Target, NADPH-dependent FMN reductase from Tessaracoccus: MALKLIVTSTRDSRVGDAIAQRIAPAIAEGAGREVEVLDLVDVNLPLSLEPQMPSLGNYQHATTKAWAETVASADGFVFLTPEYNGFFTAAAKNAVDTVYAEWGGKPAAIVGYGFAGANRAVPMLAQLLTNVNLEVAESSVQMPFGEALGEEGLDIDALVAPHIDALRALGAQLA

Starting nanobody, with residues numbered sequentially along the chain: EVQLVESGGGVVQPGGSLRLSCVASRINFREAVLAWYRQTPGNQRDWLATIKDPEWIRYADSVKGRFTVSRDNAKNTVYLQMNSLRPEDTALYYCRDQITHYWGQGTLVTVSS

Structure prediction before any mutation:
Amino acid sequence: MALKLIVTSTRDSRVGDAIAQRIAPAIAEGAGREVEVLDLVDVNLPLSLEPQMPSLGNYQHATTKAWAETVASADGFVFLTPEYNGFFTAAAKNAVDTVYAEWGGKPAAIVGYGFAGANRAVPMLAQLLTNVNLEVAESSVQMPFGEALGEEGLDIDALVAPHIDALRALGAQLA
Amino acid sequence: EVQLVESGGGVVQPGGSLRLSCVASRINFREAVLAWYRQTPGNQRDWLATIKDPEWIRYADSVKGRFTVSRDNAKNTVYLQMNSLRPEDTALYYCRDQITHYWGQGTLVTVSS
Repeated sequence: MALKLIVTSTRDSRVGDAIAQRIAPAIAEGAGREVEVLDLVDVNLPLSLEPQMPSLGNYQHATTKAWAETVASADGFVFLTPEYNGFFTAAAKNAVDTVYAEWGGKPAAIVGYGFAGANRAVPMLAQLLTNVNLEVAESSVQMPFGEALGEEGLDIDALVAPHIDALRALGAQLA
Repeated sequence: EVQLVESGGGVVQPGGSLRLSCVASRINFREAVLAWYRQTPGNQRDWLATIKDPEWIRYADSVKGRFTVSRDNAKNTVYLQMNSLRPEDTALYYCRDQITHYWGQGTLVTVSS
């Protein structure tokens, strides 16, 4: 069983997938185990069509059951989020809402990125994850663009480099 | 994907002014960081200015005081106001999304007497 690094941005013109590739090794090193990148673009969850609340565990649709199996298979989670309109992504909300029991009792952490490091989105996502009984890490990693946003645009290596030690520590919290 | 469409280029005499527009689509415009570049034949594209919001703007030294960047969120548009134009400002002008690195197709500005 591996840790899942969930890429929550799903727009065509996104950078979350590239960021995930740069942060996953540091998280894995800190955790002492494998980190699997789980891209919500590939998961492609519909808005839920379930006739009953997810907390009842009576999933009817194949997409819900497959997601439940994926979530159940993970030992812990890192959610990677930008800040859209002051909030975390709709895709993250939908992914968390789609199942319930499969989250509970597992460690989770958040990595935010953006002009201000997703400083509004991160605490709101932490509340959502707590509400489904994830054990959210005390500290998040927030990566503001800062000097990584230069004349040539955003440099993802420069964005991540100052946070490598924090990403390792975040991984250790999930061990 | 991001689409950026520049317009407003043309021929102008030295000392004249032009305003370029860049209309963005398929982007969260309020959160976007957009920039202007220019390119002469055989050279790399030169950065001119970047804007996130009215309080976060950067300019290249070569255009400070002559060029002004602004944005209109209602129209999903970034502007480059170019004043006191010189023949050396003749170039193809590009809009770029600084986060995703997408480019527009450019608009030509020619400064000649």

Every structure and binding outcome here is a computer prediction, not a laboratory measurement.

## Trial 1: Gln98

Q: In the binder's CDR3, Gln98 hydrogen-bonds to the backbone of target Glu151 and Leu154 and rests against Gly153. What does Gln98 to Lys do?

A: It ranks far lower than the starting design, which remains the reference, the best design so far. The binder can no longer be placed reliably. Lysine probably cannot reproduce the glutamine amide's fit against this loop.

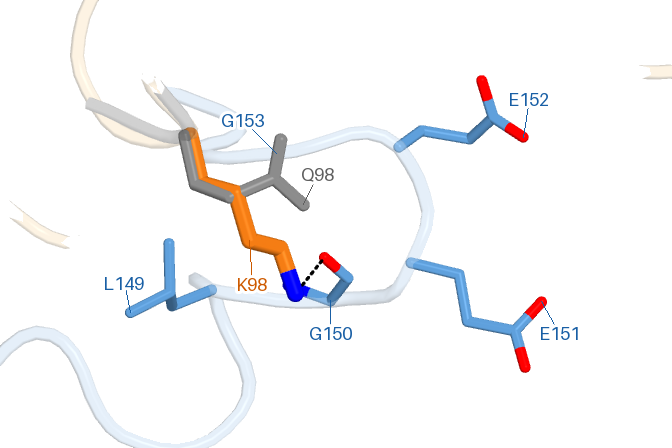
Gln98 to Lys beside target Leu149 to Gly153, with the old side chain gray, the new one orange and target residues blue. In every panel, a dashed line is a polar contact in that particular model; a bond that most other predictions lack is treated as absent in the text.

## Trial 2: Trp56 and Thr100

Q: Trp56 in CDR2 lies against target Phe115, and Thr100 in CDR3 against Ser13. How do Trp56 to Phe and Thr100 to Gly fare?

A: The pair is predicted to diminish binding sharply and is dropped. No dependable pose emerges. Both mutations remove contact surface, and glycine may loosen CDR3, but their effects cannot be separated.

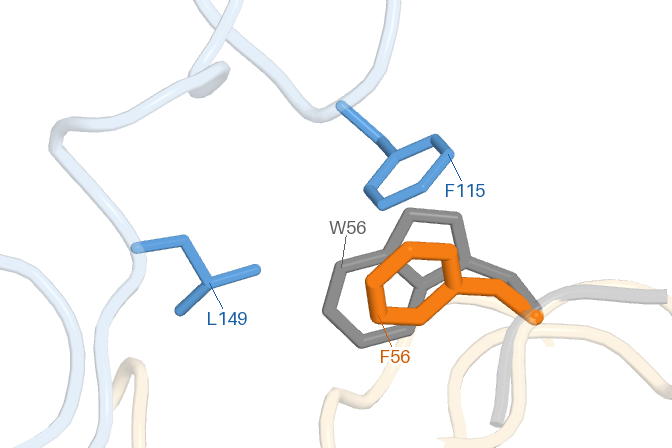
Trp56 to Phe near target Phe115 and Leu149, with the variant laid onto the earlier design's pose.

## Trial 3: Lys52 and Tyr102

Q: Lys52 in CDR2 contacts target Phe115, while Tyr102 in CDR3 grazes Asp12 and Ser13. What follows from Lys52 to Leu with Tyr102 to Arg?

A: The variant ranks far lower, and the reference stays. Its placement is uncertain, so no new contacts can be read. Branched leucine may fit poorly, or arginine may be repelled by nearby target arginines.

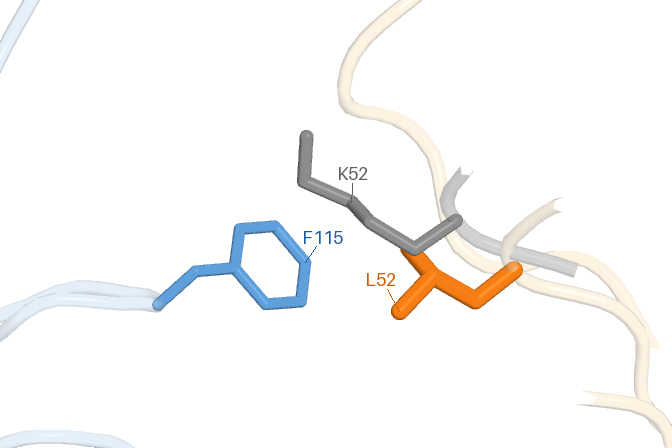
Lys52 to Leu beside target Phe115.

## Trial 4: Lys52

Q: What if Lys52 to Arg is the only mutation at the contact with target Phe115?

A: It is predicted to diminish binding and is not kept. Arginine still reaches Phe115, so the contacts do not explain the decline.

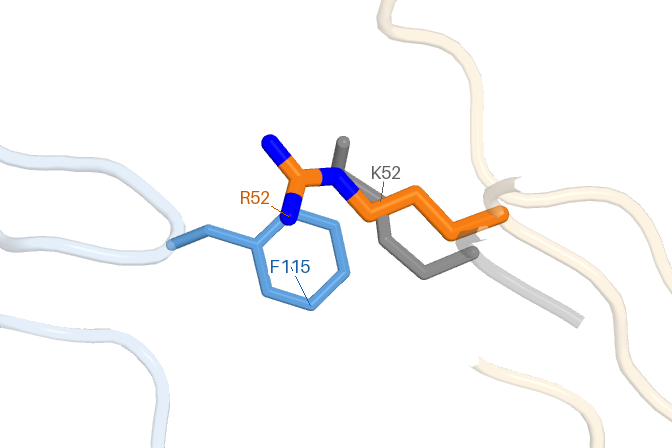
Lys52 to Arg beside target Phe115.

## Trial 5: Lys52

Q: And Lys52 to Tyr, facing the same target Phe115?

A: This ranks higher and becomes the reference. Tyr52 keeps the Phe115 contact, and binder Trp56 now also meets target Leu149. An aromatic ring likely suits this hydrophobic patch better than a flexible, charged chain.

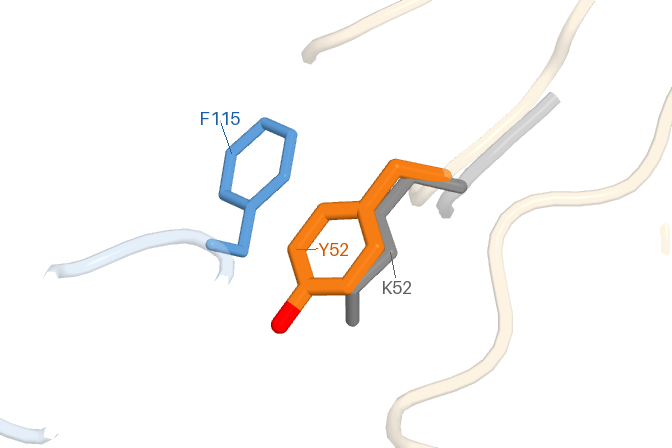
Lys52 to Tyr beside target Phe115.

## Trial 6: Arg26, Asn28, Ile99 and Thr100

Q: In CDR1, Arg26 brushes target Ser13, and Asn28 brushes Arg11, Tyr84 and Asn85. In CDR3, Ile99 nestles against target Val15, Phe145 and Leu154, and Thr100 against Ser13. What about Arg26 to Tyr, Asn28 to Thr, Ile99 to Leu and Thr100 to Ile?

A: The set ranks lower and is discarded. Tyr26 meets target Asp12, Thr28 meets Arg11 and Ile100 stays on Ser13, but Leu99 loses Val15. Binder Val33 and His101 gain contacts with target Phe115 and Gly153 respectively, while binder Val2 and Tyr102 leave Ser13. The losses may outweigh the gains, though no single mutation can be blamed.

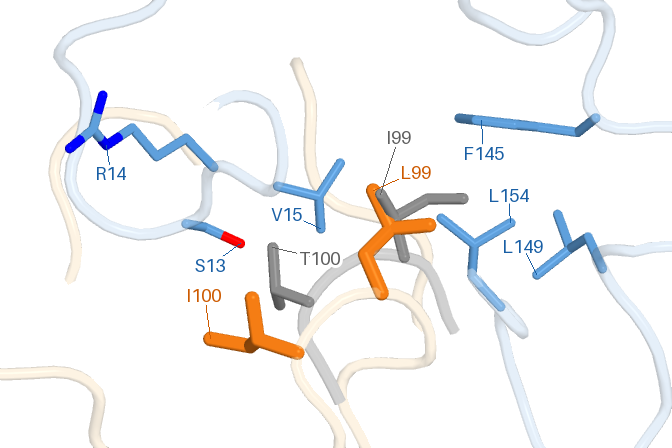
Ile99 to Leu and Thr100 to Ile near target Ser13, Val15, Phe145 and Leu154.

## Trial 7: Tyr52 and Ile99

Q: Tyr52 sits on target Phe115, and Ile99 on Val15, Phe145 and Leu154. How do Tyr52 to Phe and Ile99 to Val compare?

A: Predicted binding is about the same, so the reference stands. Phe52 keeps Phe115, while Val99 keeps Val15 and Phe145 but loses Leu154. This suggests that the ring at 52 matters more than its hydroxyl.

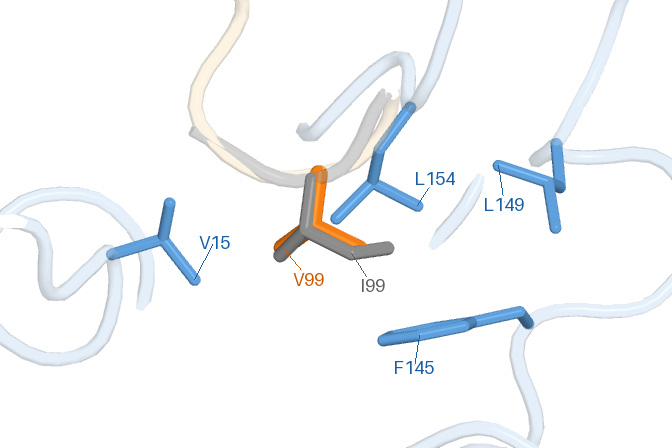
Ile99 to Val among target Val15, Phe145, Leu149 and Leu154.

## Trial 8: Arg96

Q: Arg96 in CDR3 hydrogen-bonds to the backbone of target Glu152. What happens with Arg96 to Tyr?

A: A large drop in binding is predicted, and the mutation is left behind. The binder finds no trustworthy position. Tyrosine probably lacks the reach for that bond, and it removes a positive charge beside an acidic loop.

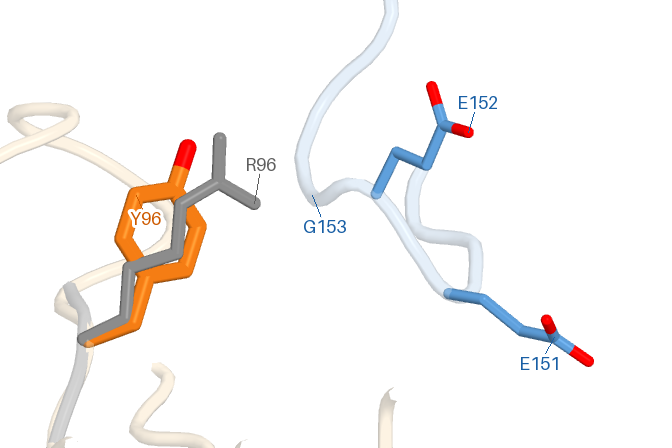
Arg96 to Tyr near target Glu151, Glu152 and Gly153, with the variant laid onto the earlier design's pose.

## Trial 9: Val33 and Arg96

Q: Val33 in CDR1 touches target Leu149, and Arg96 bonds to the Glu152 backbone. What do Val33 to Ile and Arg96 to Pro do?

A: Together they rank far lower, and neither is kept. The pose is unresolved. Proline cannot donate arginine's hydrogen bond and may distort the base of CDR3, while isoleucine's share is unknown.

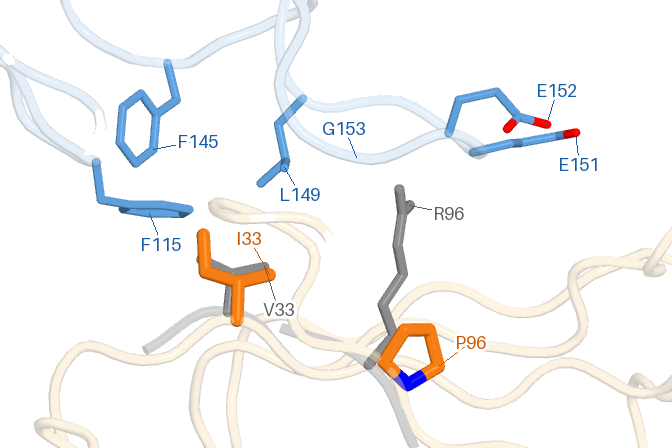
Val33 to Ile and Arg96 to Pro near target Phe115, Leu149 and Glu152.

## Trial 10: Arg26 and His101

Q: Arg26 skims target Ser13, and His101 in CDR3 hydrogen-bonds to the Leu154 backbone. What comes of Arg26 to Lys with His101 to Lys?

A: The pair is predicted to boost binding and forms the new reference. Both contacts persist, so they do not explain the gain. Added positive charge at 101 might complement target Glu151 and Glu152, but neither mutation is tested alone.

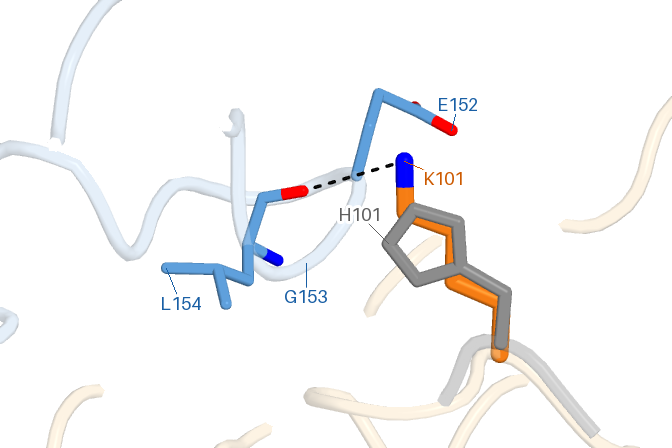
His101 to Lys beside target Glu152, Gly153 and Leu154.

## Trial 11: Ile99

Q: Ile99 contacts target Val15, Phe145 and Leu154. What does Ile99 to Val do by itself?

A: It ranks about level with the reference, which keeps isoleucine. Valine again holds Val15 and Phe145 without Leu154, so that last contact appears dispensable.

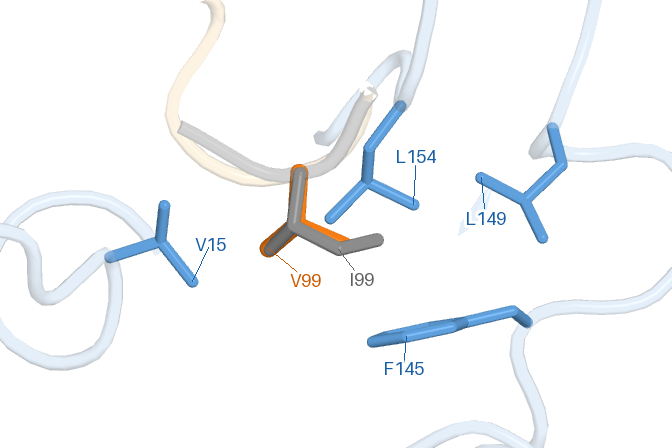
Ile99 to Val among target Val15, Phe145, Leu149 and Leu154.

## Trial 12: Val33 and Ile99

Q: Val33 rests on target Leu149, and Ile99 in the Val15, Phe145 and Leu154 pocket. What about Val33 to Ile with Ile99 to Lys?

A: These are predicted to diminish binding greatly and are set aside. No reliable complex results. Burying a charge in a hydrophobic pocket is probably costly, although Ile33 may also crowd its neighbors.

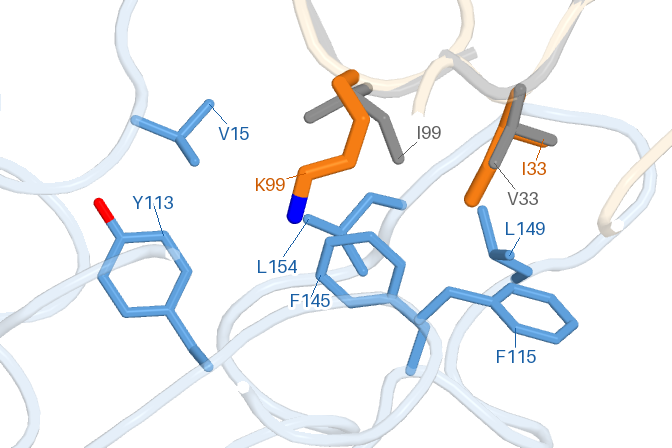
Ile99 to Lys and Val33 to Ile near target Val15, Phe145 and Leu149, with the variant laid onto the earlier design's pose.

## Trial 13: Tyr52 and Ile99

Q: With Tyr52 against target Phe115 and Ile99 in its pocket, how do Tyr52 to His and Ile99 to Leu fare?

A: The reference stays, as this variant ranks far lower. Its pose is doubtful. Histidine's smaller, more polar ring may suit Phe115 poorly, and leucine branches differently from isoleucine, so either could contribute.

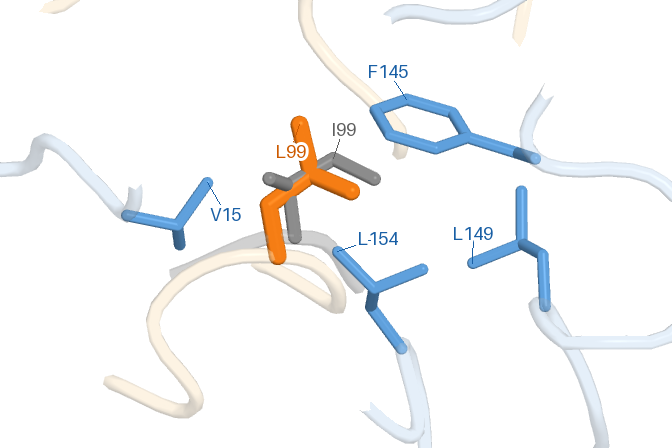
Ile99 to Leu among target Val15, Phe145, Leu149 and Leu154.

## Trial 14: Asn28, Trp56, Gln98 and Ile99

Q: Asn28 lightly touches target Arg11, Glu83, Tyr84 and Asn85. Trp56 covers Phe115 and Leu149, Gln98 bonds to the Glu151 and Leu154 backbone, and Ile99 occupies its pocket. What follows Asn28 to Gln, Trp56 to Val, Gln98 to Ser and Ile99 to Phe?

A: Predicted binding falls steeply, and none is retained. The binder cannot be positioned with confidence. Valine and serine may fall short of their partners, and phenylalanine may overfill the pocket.

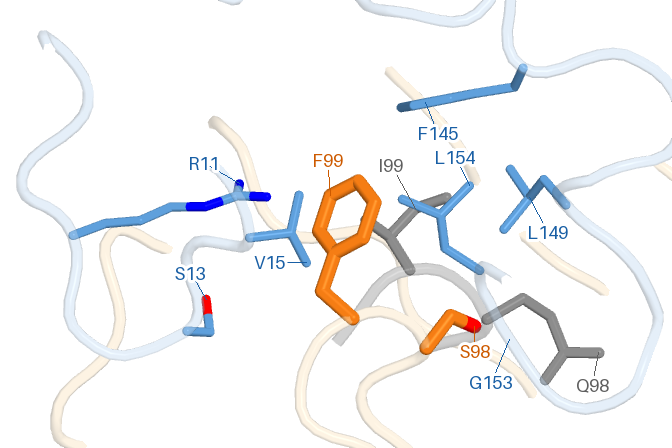
Ile99 to Phe and Gln98 to Ser near target Val15, Phe145, Gly153 and Leu154.

## Trial 15: Pro54

Q: Pro54 in CDR2 has no consistent target contact. What does Pro54 to Glu do?

A: The ranking hardly moves, and proline stays. Glutamate makes no lasting contact either, which likely explains the tolerance. Binder Glu31 is no longer close to the like-charged target Glu83, without evident benefit.

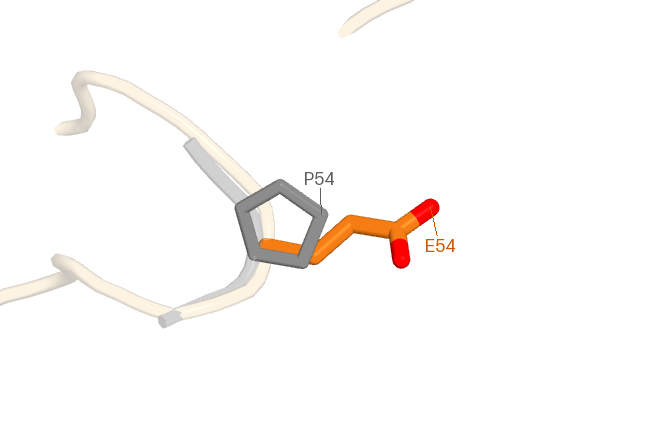
Pro54 to Glu, with no target residue close enough to be drawn.

## Trial 16: Ile27, Asn28, Tyr52 and Thr100

Q: Ile27 and Asn28 in CDR1 graze target Arg11, Asn28 also brushing Glu83 to Asn85. Tyr52 meets Phe115, and Thr100 meets Ser13. What about Ile27 to Asp, Asn28 to Leu, Tyr52 to Asn and Thr100 to Asn?

A: This combination ranks far lower and goes no further. It yields no credible pose. Losing the ring at 52 is one plausible cause, but the other mutations could matter as much.

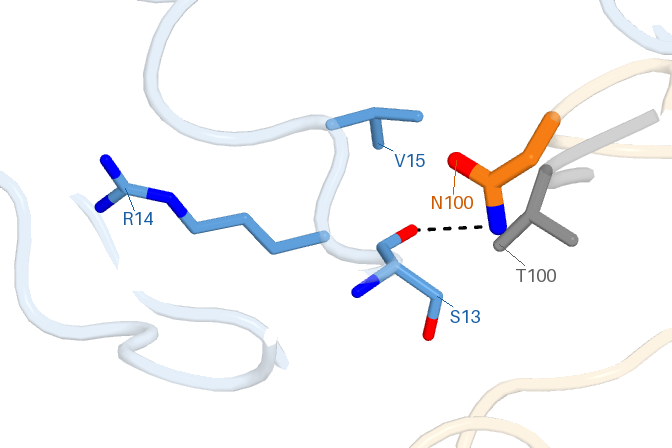
Thr100 to Asn beside target Ser13, Arg14 and Val15.

## Trial 17: Trp56

Q: Trp56 spans target Phe115 and Leu149. What does Trp56 to Phe do alone?

A: It is predicted to diminish binding, so tryptophan remains. Phenylalanine touches both partners, but its smaller ring probably covers them less fully.

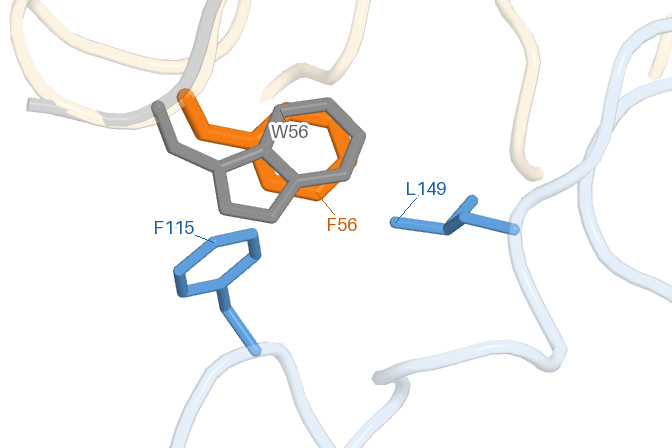
Trp56 to Phe beside target Phe115 and Leu149.

## Trial 18: Lys26, Glu31, Ala32 and Ile99

Q: In CDR1, Lys26 skims target Ser13, Glu31 lies near the like-charged Glu83, and Ala32 has no consistent contact. Ile99 meets target Val15, Phe145 and Leu154. What do Lys26 to Arg, Glu31 to Asp, Ala32 to Leu and Ile99 to Val do?

A: The set ranks higher and becomes the reference. Asp31 hydrogen-bonds to the backbone of target Asn85, Leu32 makes no lasting contact, and Val99 keeps Val15 and Phe145. Binder Arg26 and Glu1 now lie near like charges, target Arg11 and Asp12 respectively. Trading a repulsion for a hydrogen bond at 31 may explain the gain, but that mutation is not isolated.

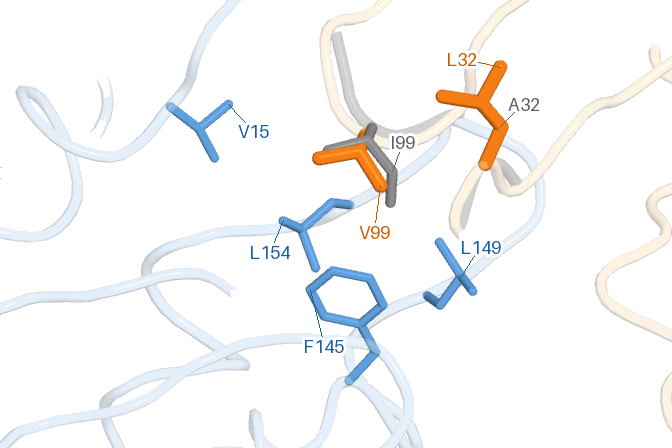
Ile99 to Val and Ala32 to Leu, shown with target Val15, Phe145, Leu149 and Leu154.

## The overall best

The design from trial 18 ranks far higher than the start and has a confidently predicted interface. It carries Glu31 to Asp, Ala32 to Leu, Lys52 to Tyr, Ile99 to Val and His101 to Lys, with Arg26 restored.

Final sequence: EVQLVESGGGVVQPGGSLRLSCVASRINFRDLVLAWYRQTPGNQRDWLATIYDPEWIRYADSVKGRFTVSRDNAKNTVYLQMNSLRPEDTALYYCRDQVTKYWGQGTLVTVSS

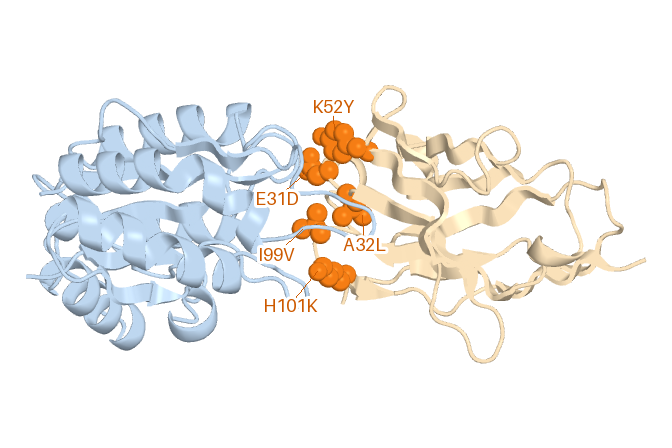
The whole final complex, with the target pale blue, the binder pale orange and side chains that differ from the start as orange spheres.

## What this target wants

The predictions favor aromatic cover for target Phe115 and Leu149: tyrosine or phenylalanine at binder position 52 and tryptophan at 56, with Val33 alongside. Position 99 suits isoleucine or valine against target Val15 and Phe145.

Along the target loop from Glu151 to Leu154, they favor keeping the backbone hydrogen bonds made by binder Arg96, Gln98 and Lys101, supported by framework Tyr37 and Trp47. Binder Asn28, Asp31 and Thr100 meet target Arg11, Asn85 and Ser13 respectively, though their individual value is untested.

The predictions argue against replacing Arg96 or Gln98, shrinking Trp56, or putting arginine at 52. Isoleucine at 33 and leucine, lysine or phenylalanine at 99 also warrant caution, although they appear only alongside other mutations.